# A minibinder for a Pseudomonas phage tail fibre repeat-containing protein

The starting design is an 87-residue minibinder that lays its first and third helices against a phage tail fibre repeat-containing protein from Pseudomonas. All structures and binding outcomes here are computed, not measured.

Target sequence: MAKQTINLGTAPTGVGGDTPRSANTKVNQNFDEVYQLLGNLGDASTKNVGTSAGQVMGVGAGGLLGAAPSITNLHNVFNTEFRSSAVASNSPPGGDGYYNLMHIRAGVDSRWTTVLAQEINGYRLAFKTVAIDQSAATAWSTIYHSNNTTRAADGTLKAI

Starting binder: GIFKGFNGEEYSVEDMQDFANRTIDLLELLIKIRPDSEEFQELKDRFLYAYEQFLEYVGTEEGIEYSLEMYKIVDELMDAIEEVFLN

Computed backbone of the complex, before any changes:
Amino acid sequence: MAKQTINLGTAPTGVGGDTPRSANTKVNQNFDEVYQLLGNLGDASTKNVGTSAGQVMGVGAGGLLGAAPSITNLHNVFNTEFRSSAVASNSPPGGDGYYNLMHIRAGVDSRWTTVLAQEINGYRLAFKTVAIDQSAATAWSTIYHSNNTTRAADGTLKAI
Amino acid sequence: GIFKGFNGEEYSVEDMQDFANRTIDLLELLIKIRPDSEEFQELKDRFLYAYEQFLEYVGTEEGIEYSLEMYKIVDELMDAIEEVFLN
């Protein structure tokens, strides 16, 4: 940026400095350069930090590039994001209550969300659908995998 | 109207108001872009005070001093822009 410094001259009346005309010419040229600079900045330079559409996300927002924030009720699902829990209400039954959580809010029908829960210190993996106003939820559906099945003598997989 | 300005030259209050409005518009934009930066708000507050005093004392030597202060603040604004966006 090629700043033009205004010559204020000698106080108090500015004798020997710029005239009002030459000072305003410098201001005009300086401001033209500033607006050109601002126009060359990337979109992120003009956006607020936040979690709304069109804003710039901070590192760790919604658990992205950071630790997944805790929740105390797994039905509190309002956005697509990563969460975690410790002995929260509405957890899958039968475990120690410590989960990594993936939350998905459906864009095609934004009344409905999905919770996918993976037990941190165990083998539980389950999902459910929850209304955003919490007026309805499915039961937890267990996902079977290598740690909650066994291979029977006949070669088939059996739930444990 | 037309008034005796700094360095012995005349200029209109309307031209000073246009200059002031364009400076305030730029400061408000910069505050919006960088709301966590205190420098632009401080410059805006100082500029508005100098502008108010210029309007109060138009036609006097004190008015000329406040008009020069307005341009000094613009020089400081240019330095702050360079520091914030180019360093």
């Amino acid at each position: 940026m090629a700043k033009q410094t205004i010559n204020l001259g000698t106080a108090p009346t500015g004798v020997g400095g710029d005239t009002p005309r030459s000072a305003n010419t410098k201001v005009n040229q300086n401001f033209d350069e500033v607006y050109q600079l601002l126009g060359n900045l990337g979109d992120a330079s003009t956006k607020n930090v936040g979690t709304s559409a069109g804003q710039v996300m901070g590192v760790g927002a919604g658990g992205l590039l950071g630790a997944a924030p805790s929740i105390t009720n797994l039905h509190n699902v309002f956005n697509t994001e990563f969460r975690s829990s410790a002995v929260a209400s509405n957890s899958p039954p039968g475990g120690d209550g410590y989960y990594n959580l993936m939350h998905i809010r459906a864009g095609v029908d934004s009344r409905w969300t999905t919770v996918l829960a993976q037990e941190i210190n165990g083998y539980r993996l389950a999902f459910k659908t929850v209304a955003i106003d919490q007026s309805a939820a499915t039961a937890w559906s267990t996902i079977y995998h290598s740690n909650n099945t066994t291979r029977a003598a006949d070669g088939t997989l059996k739930a444990i | 109207g037309i008034f005796k300005g700094f360095n012995g030259e005349e200029y209109s209050v309307e031209d000073m108001q246009d200059f002031a409005n364009r400076t305030i518009d730029l400061l408000e934009l910069l505050i919006k872009i960088r709301p966590d930066s205190e420098e632009f708000q401080e410059l805006k507050d100082r500029f508005l005070y100098a502008y108010e005093q210029f309007l109060e004392y138009v036609g006097t030597e004190e008015g000329i001093e406040y008009s020069l202060e307005m341009y000094k603040i613009v020089d400081e604004l240019m330095d702050a822009i360079e520091e914030v966006f180019l360093n």

The binder's first helix follows a helical target face bearing Val27, Phe31, Val34, Tyr35 and Leu38. Its third helix reaches both this face and the target's extended N-terminal segment, while two short strands and their connecting loop meet target residues Thr13 to Ala23. Each variant is compared with the parent sequence, the best design so far.

## The helical face and the target's N-terminus

Leu30Glu replaces a binder leucine resting against target Leu38. Judged against the parent sequence, it confers diminished predicted binding. The glutamate only grazes target Val34, and binder Ile33 also loses Leu38. A charged group probably suits this hydrophobic patch poorly.

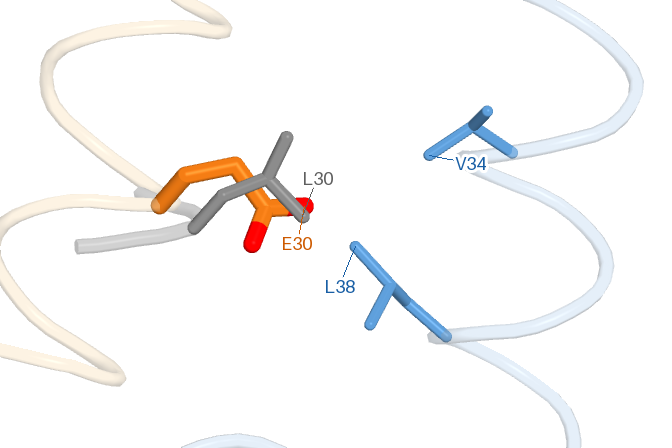
Leu30Glu beside target Val34 and Leu38, with the old side chain gray, the new one orange and target residues blue. Dashes in these pictures mark polar contacts in a single prediction; a bond that most other predictions lack is treated as absent in the text.

Leu26Tyr and Leu29Gln alter leucines that touch, respectively, target Phe31, Val34 and Tyr35, and target Leu38. Bearing both substitutions, the binder is predicted to bind less strongly. Both new side chains reach Leu38, but binder Leu30, Ile33 and Phe85 lose it. The bulkier ring or the polar amide may disturb the surrounding fit.

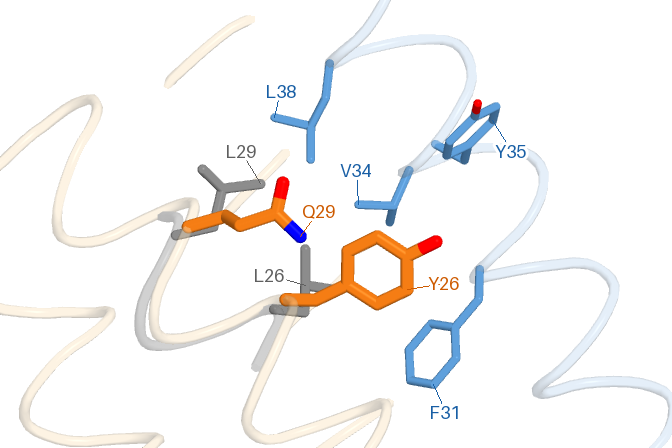
Leu26Tyr and Leu29Gln with target Phe31, Val34, Tyr35 and Leu38.

Glu65Lys and Glu82Met replace glutamates lying against target Pro12 and Met1, respectively. The modelled binder performs like the parent sequence, which is retained. Lys65 merely brushes Pro12, while Met82 touches target Met1 and Lys3. Neither acidic group seems essential.

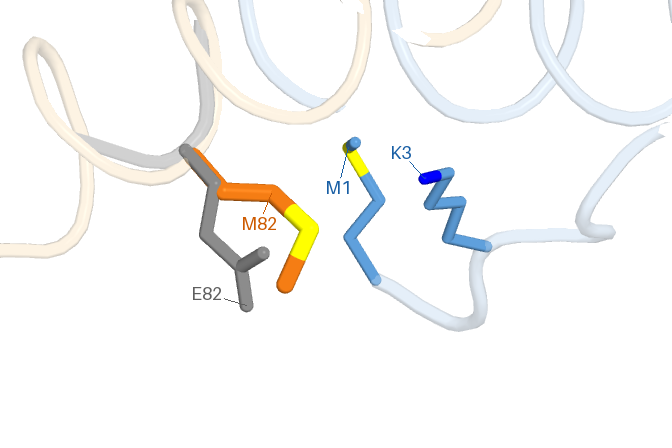
Glu82Met with target Met1 and Lys3.

Leu30Tyr revisits the contact with target Leu38, together with Met78Asn, whose methionine spans target Met1, Lys3, Asn30, Phe31 and Val34. Predicted binding is impaired. Tyr30 touches Val34 and Leu38, but binder Leu29 and Ile33 lose Leu38, and Asn78 keeps only Lys3. Crowding at position 30 or polarity at 78 could be responsible.

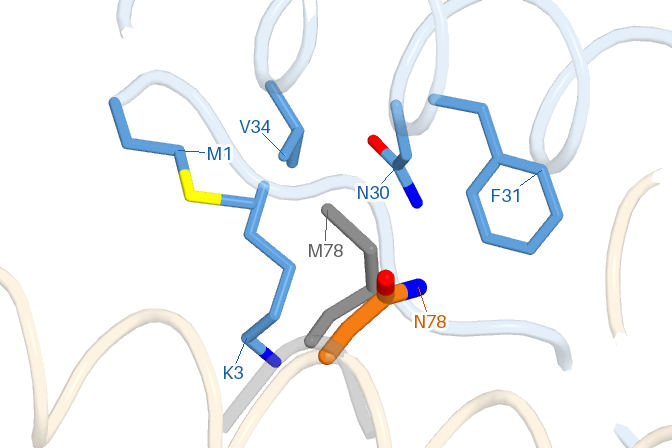
Met78Asn with target Met1, Lys3, Asn30, Phe31 and Val34.

## The strands and the third helix

Phe6Met and Tyr11Thr remove aromatic rings from the binder's strands. Phe6 touches target Asp18, Thr19, Pro20 and Ala23, and Tyr11 touches Pro20. With these changes the modelled complex strengthens, and this variant becomes the parent sequence. The new residues keep the same partners, while binder Asn7 adds contacts with target Val15 and Gly17. Slimmer side chains may let the loops settle together, though neither change can be credited alone.

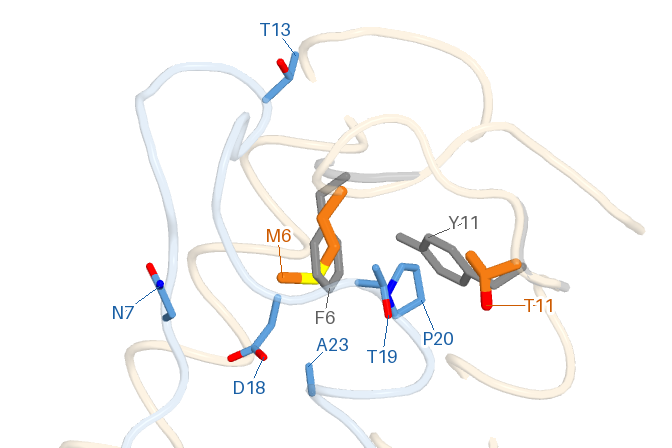
Phe6Met and Tyr11Thr with target Asn7, Thr13, Asp18, Thr19, Pro20 and Ala23.

Glu9Asp shortens a strand residue touching target Thr19 and Pro20, and Met78Val shortens one now touching target Met1, Lys3, Asn30 and Val34. The pair confers no clear change in predicted binding and is set aside. Asp9 keeps Thr19, and Val78 keeps Lys3 and Asn30. Methionine's full reach appears dispensable, at least in this combination.

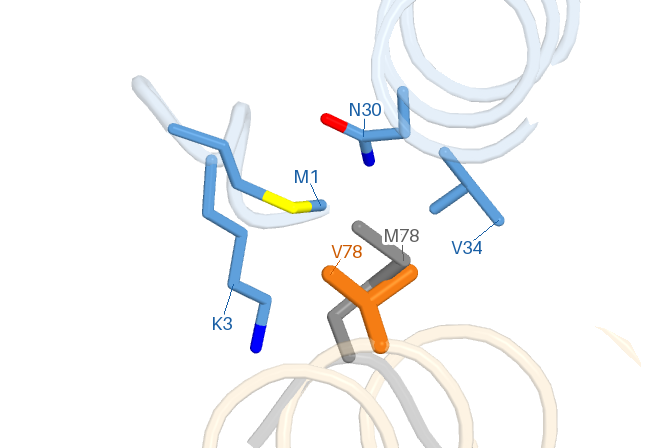
Met78Val with target Met1, Lys3, Asn30 and Val34.

Leu68Tyr enlarges a third-helix residue nestled against target Leu8, Thr13 and Gly14. Bearing this substitution, the binder is expected to bind less strongly. Tyrosine gains a hydrogen bond to the Thr13 backbone but loses Leu8, and binder Asn7 loses its bond to the backbone of target Gly16. The ring probably fits this loop less well than a compact aliphatic group.

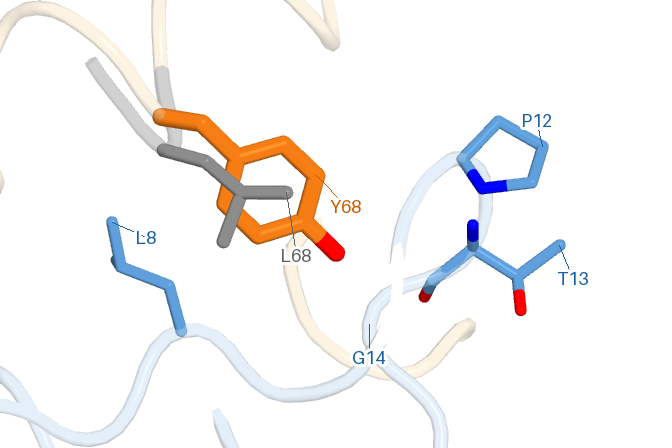
Leu68Tyr with target Leu8, Pro12, Thr13 and Gly14.

Asp25Gly removes a side chain that skims target Tyr35, while Ile64Lys replaces one resting on target Thr13. This variant underperforms the parent sequence in the prediction. Lys64 still meets Thr13, but binder Met6 loses target Thr19 and Ala23, and binder Glu61 loses target Pro12. Glycine may loosen the first helix, or a charge may be unwelcome beside Thr13.

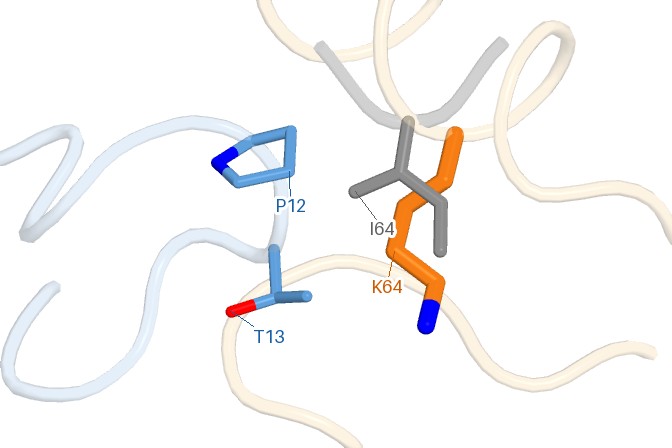
Ile64Lys with target Pro12 and Thr13.

Asn7Glu alters the binder loop residue that hydrogen bonds to the backbone of target Thr13, Gly16 and Gly17. It comes with Glu61Leu, at a position touching target Pro12 and Thr13. Computed binding is impaired. Glu7 makes no lasting contact, and Leu61 keeps only Pro12. The lost hydrogen bonds are the likeliest cause, since an asparagine amide can donate to backbone carbonyls and a carboxylate cannot.

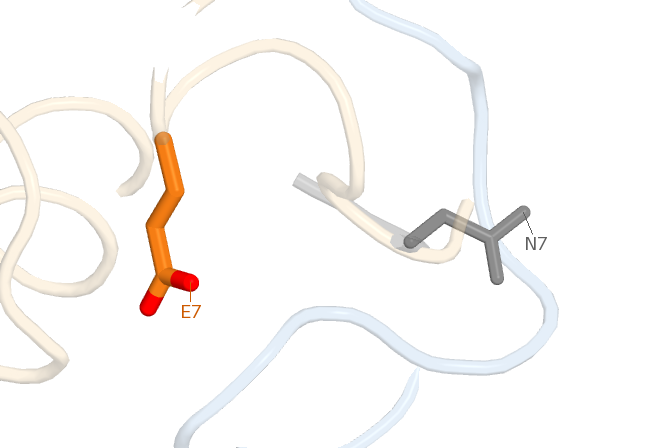
Asn7Glu, with the old binder laid onto the new pose and no target residue near enough to draw.

## Around target Phe31 and Thr13

Arg22Lys changes a first-helix residue that hydrogen bonds to target Asn28 and touches Phe31. Leu68Ile accompanies it, at the contact with target Leu8, Thr13 and Gly14. The predicted complex strengthens, and both changes enter the parent sequence. Lys22 preserves arginine's contacts, and Ile68 keeps Leu8 and Thr13. Elsewhere, binder Leu77 reaches target Phe31 and binder Glu82 forms a salt bridge with target Lys3, although the strands lose some contacts. A subtle reseating of the helices may explain the gain, which belongs to the pair.

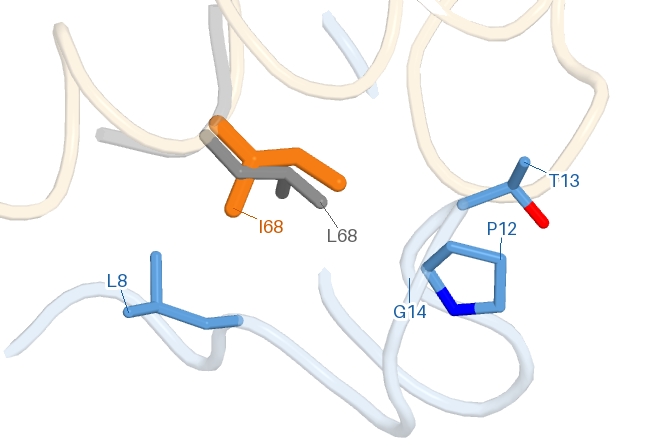
Leu68Ile with target Leu8, Pro12, Thr13 and Gly14.

Leu26Tyr returns to the site against target Phe31, Val34 and Tyr35, now with Ile64Ala at the Thr13 contact. Relative to the parent sequence, the pair confers greatly diminished predicted binding. Tyr26 hydrogen bonds to the Phe31 backbone, but binder Val74 and Met78 lose Phe31, and Ala64 falls short of Thr13. Both variants carrying Tyr26 strip contacts from nearby residues, which suggests crowding, though neither isolates it.

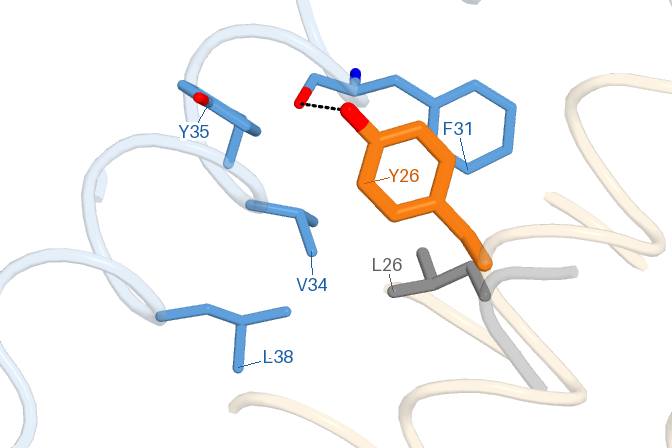
Leu26Tyr with target Phe31, Val34, Tyr35 and Leu38.

## Outer positions and the third helix

Glu65Arg reverses the charge beside target Pro12. Bearing it, the binder is predicted to bind with essentially unchanged strength, so the parent sequence stays. Arginine also touches Pro12. As the lysine variant suggested, charge seems to matter little here.

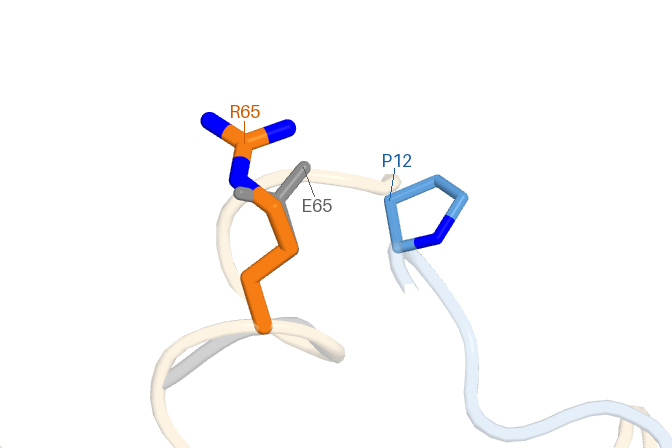
Glu65Arg with target Pro12.

Ser37Asn changes a binder loop residue with no persistent target contact. The modelled variant performs like the parent sequence and is not kept. Asparagine likewise stays clear of the target, as expected for a polar exchange outside the interface.

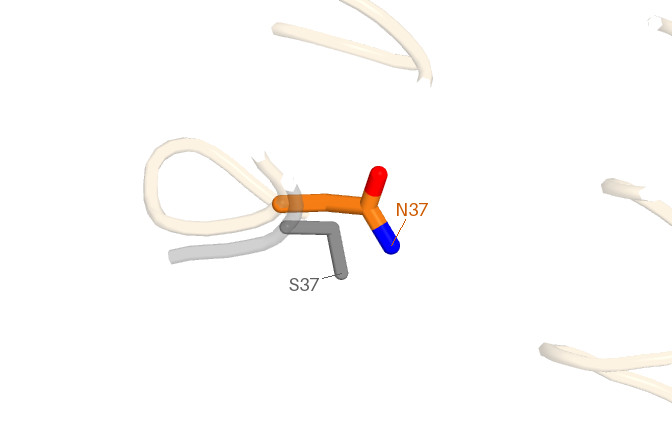
Ser37Asn, with no target residue near enough to draw.

Asp75Asn neutralizes a third-helix residue that touches target Thr5 and Ile6 and hydrogen bonds to the Ile6 backbone. Predicted binding is improved, and this variant becomes the parent sequence. Asn75 loses Thr5 but keeps the hydrogen bond, and binder Val74 now reaches Ile6. An amide probably costs less to bury beside this hydrophobic residue than a carboxylate does.

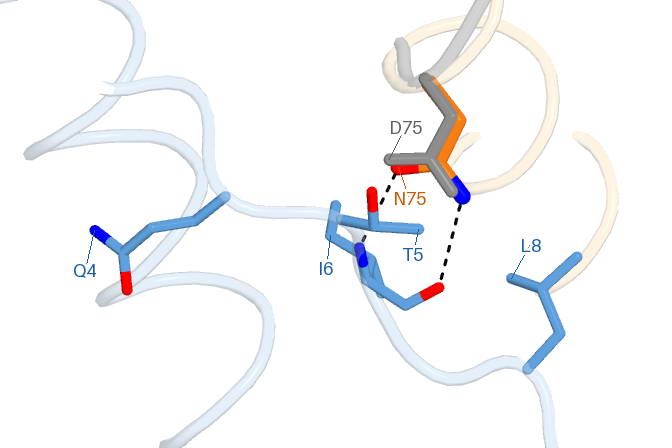
Asp75Asn with target Gln4, Thr5, Ile6 and Leu8.

Met78Tyr places a ring where methionine touches target Met1, Lys3, Asn30, Phe31 and Val34. Owing to this change, the modelled complex weakens. Tyrosine keeps only Lys3 and Asn30. Valine kept those same partners without an evident penalty, so the contacts alone do not explain the result. Tyrosine's bulk or polar tip may be at fault.

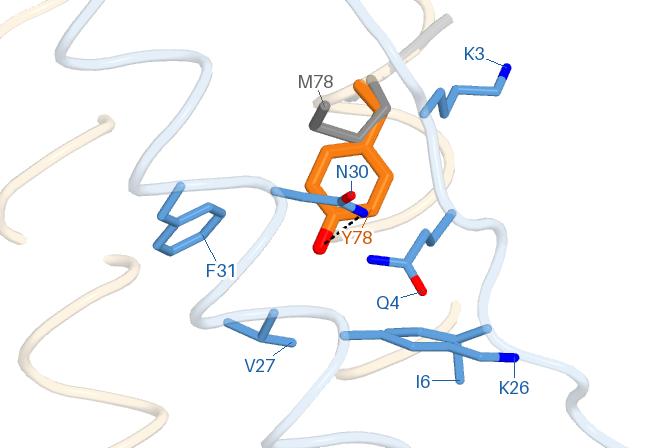
Met78Tyr with target Lys3, Gln4, Ile6, Lys26, Val27, Asn30 and Phe31.

Ile64Val trims the side chain resting on target Thr13. It confers no appreciable change in predicted binding, and isoleucine is retained. Valine still reaches Thr13, so a branched hydrophobic group of either size appears sufficient.

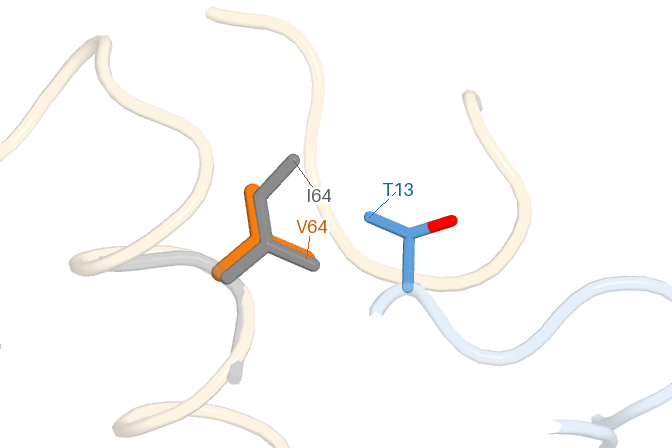
Ile64Val with target Thr13.

## What the target wants

The best design carries Phe6Met, Tyr11Thr, Arg22Lys, Leu68Ile and Asp75Asn. It is predicted to bind far better than the starting design, with a confidently modelled interface.

Final binder: GIFKGMNGEETSVEDMQDFANKTIDLLELLIKIRPDSEEFQELKDRFLYAYEQFLEYVGTEEGIEYSIEMYKIVNELMDAIEEVFLN

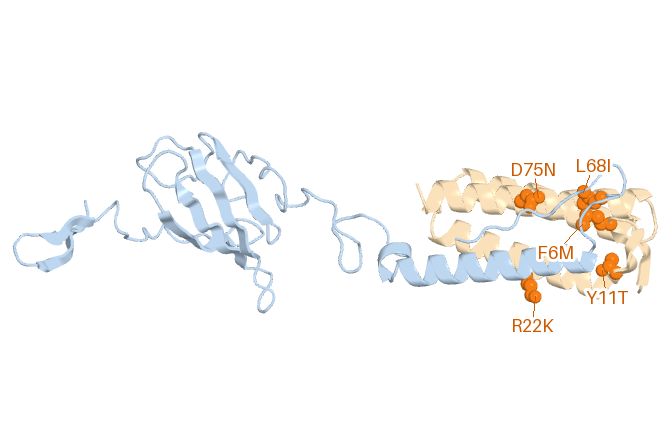
The final complex, with the target pale blue, the binder pale orange and side chains that differ from the start as orange spheres.

Against the target's helical face from Phe31 to Leu38, the predictions favor aliphatic side chains: leucines at binder positions 26, 29 and 30, and methionine, or possibly valine, at 78. Binder Phe19, Tyr71 and Phe85 also line the interface, but their importance is untested.

Along the target's N-terminal segment, the predictions favor neutral amides at binder positions 7 and 75 for backbone hydrogen bonds, isoleucine or valine at 64, and a compact aliphatic residue at 68. Ile68 is favored together with Lys22, which bonds to target Asn28, and Met6 together with Thr11 beside target Pro20. Binder positions 37 and 65 appear tolerant.

The predictions argue against glutamate at binder position 30 and tyrosine at 68 or 78. Paired changes also cast doubt on tyrosine at 26 or 30, glutamate at 7, lysine or alanine at 64, and asparagine at 78.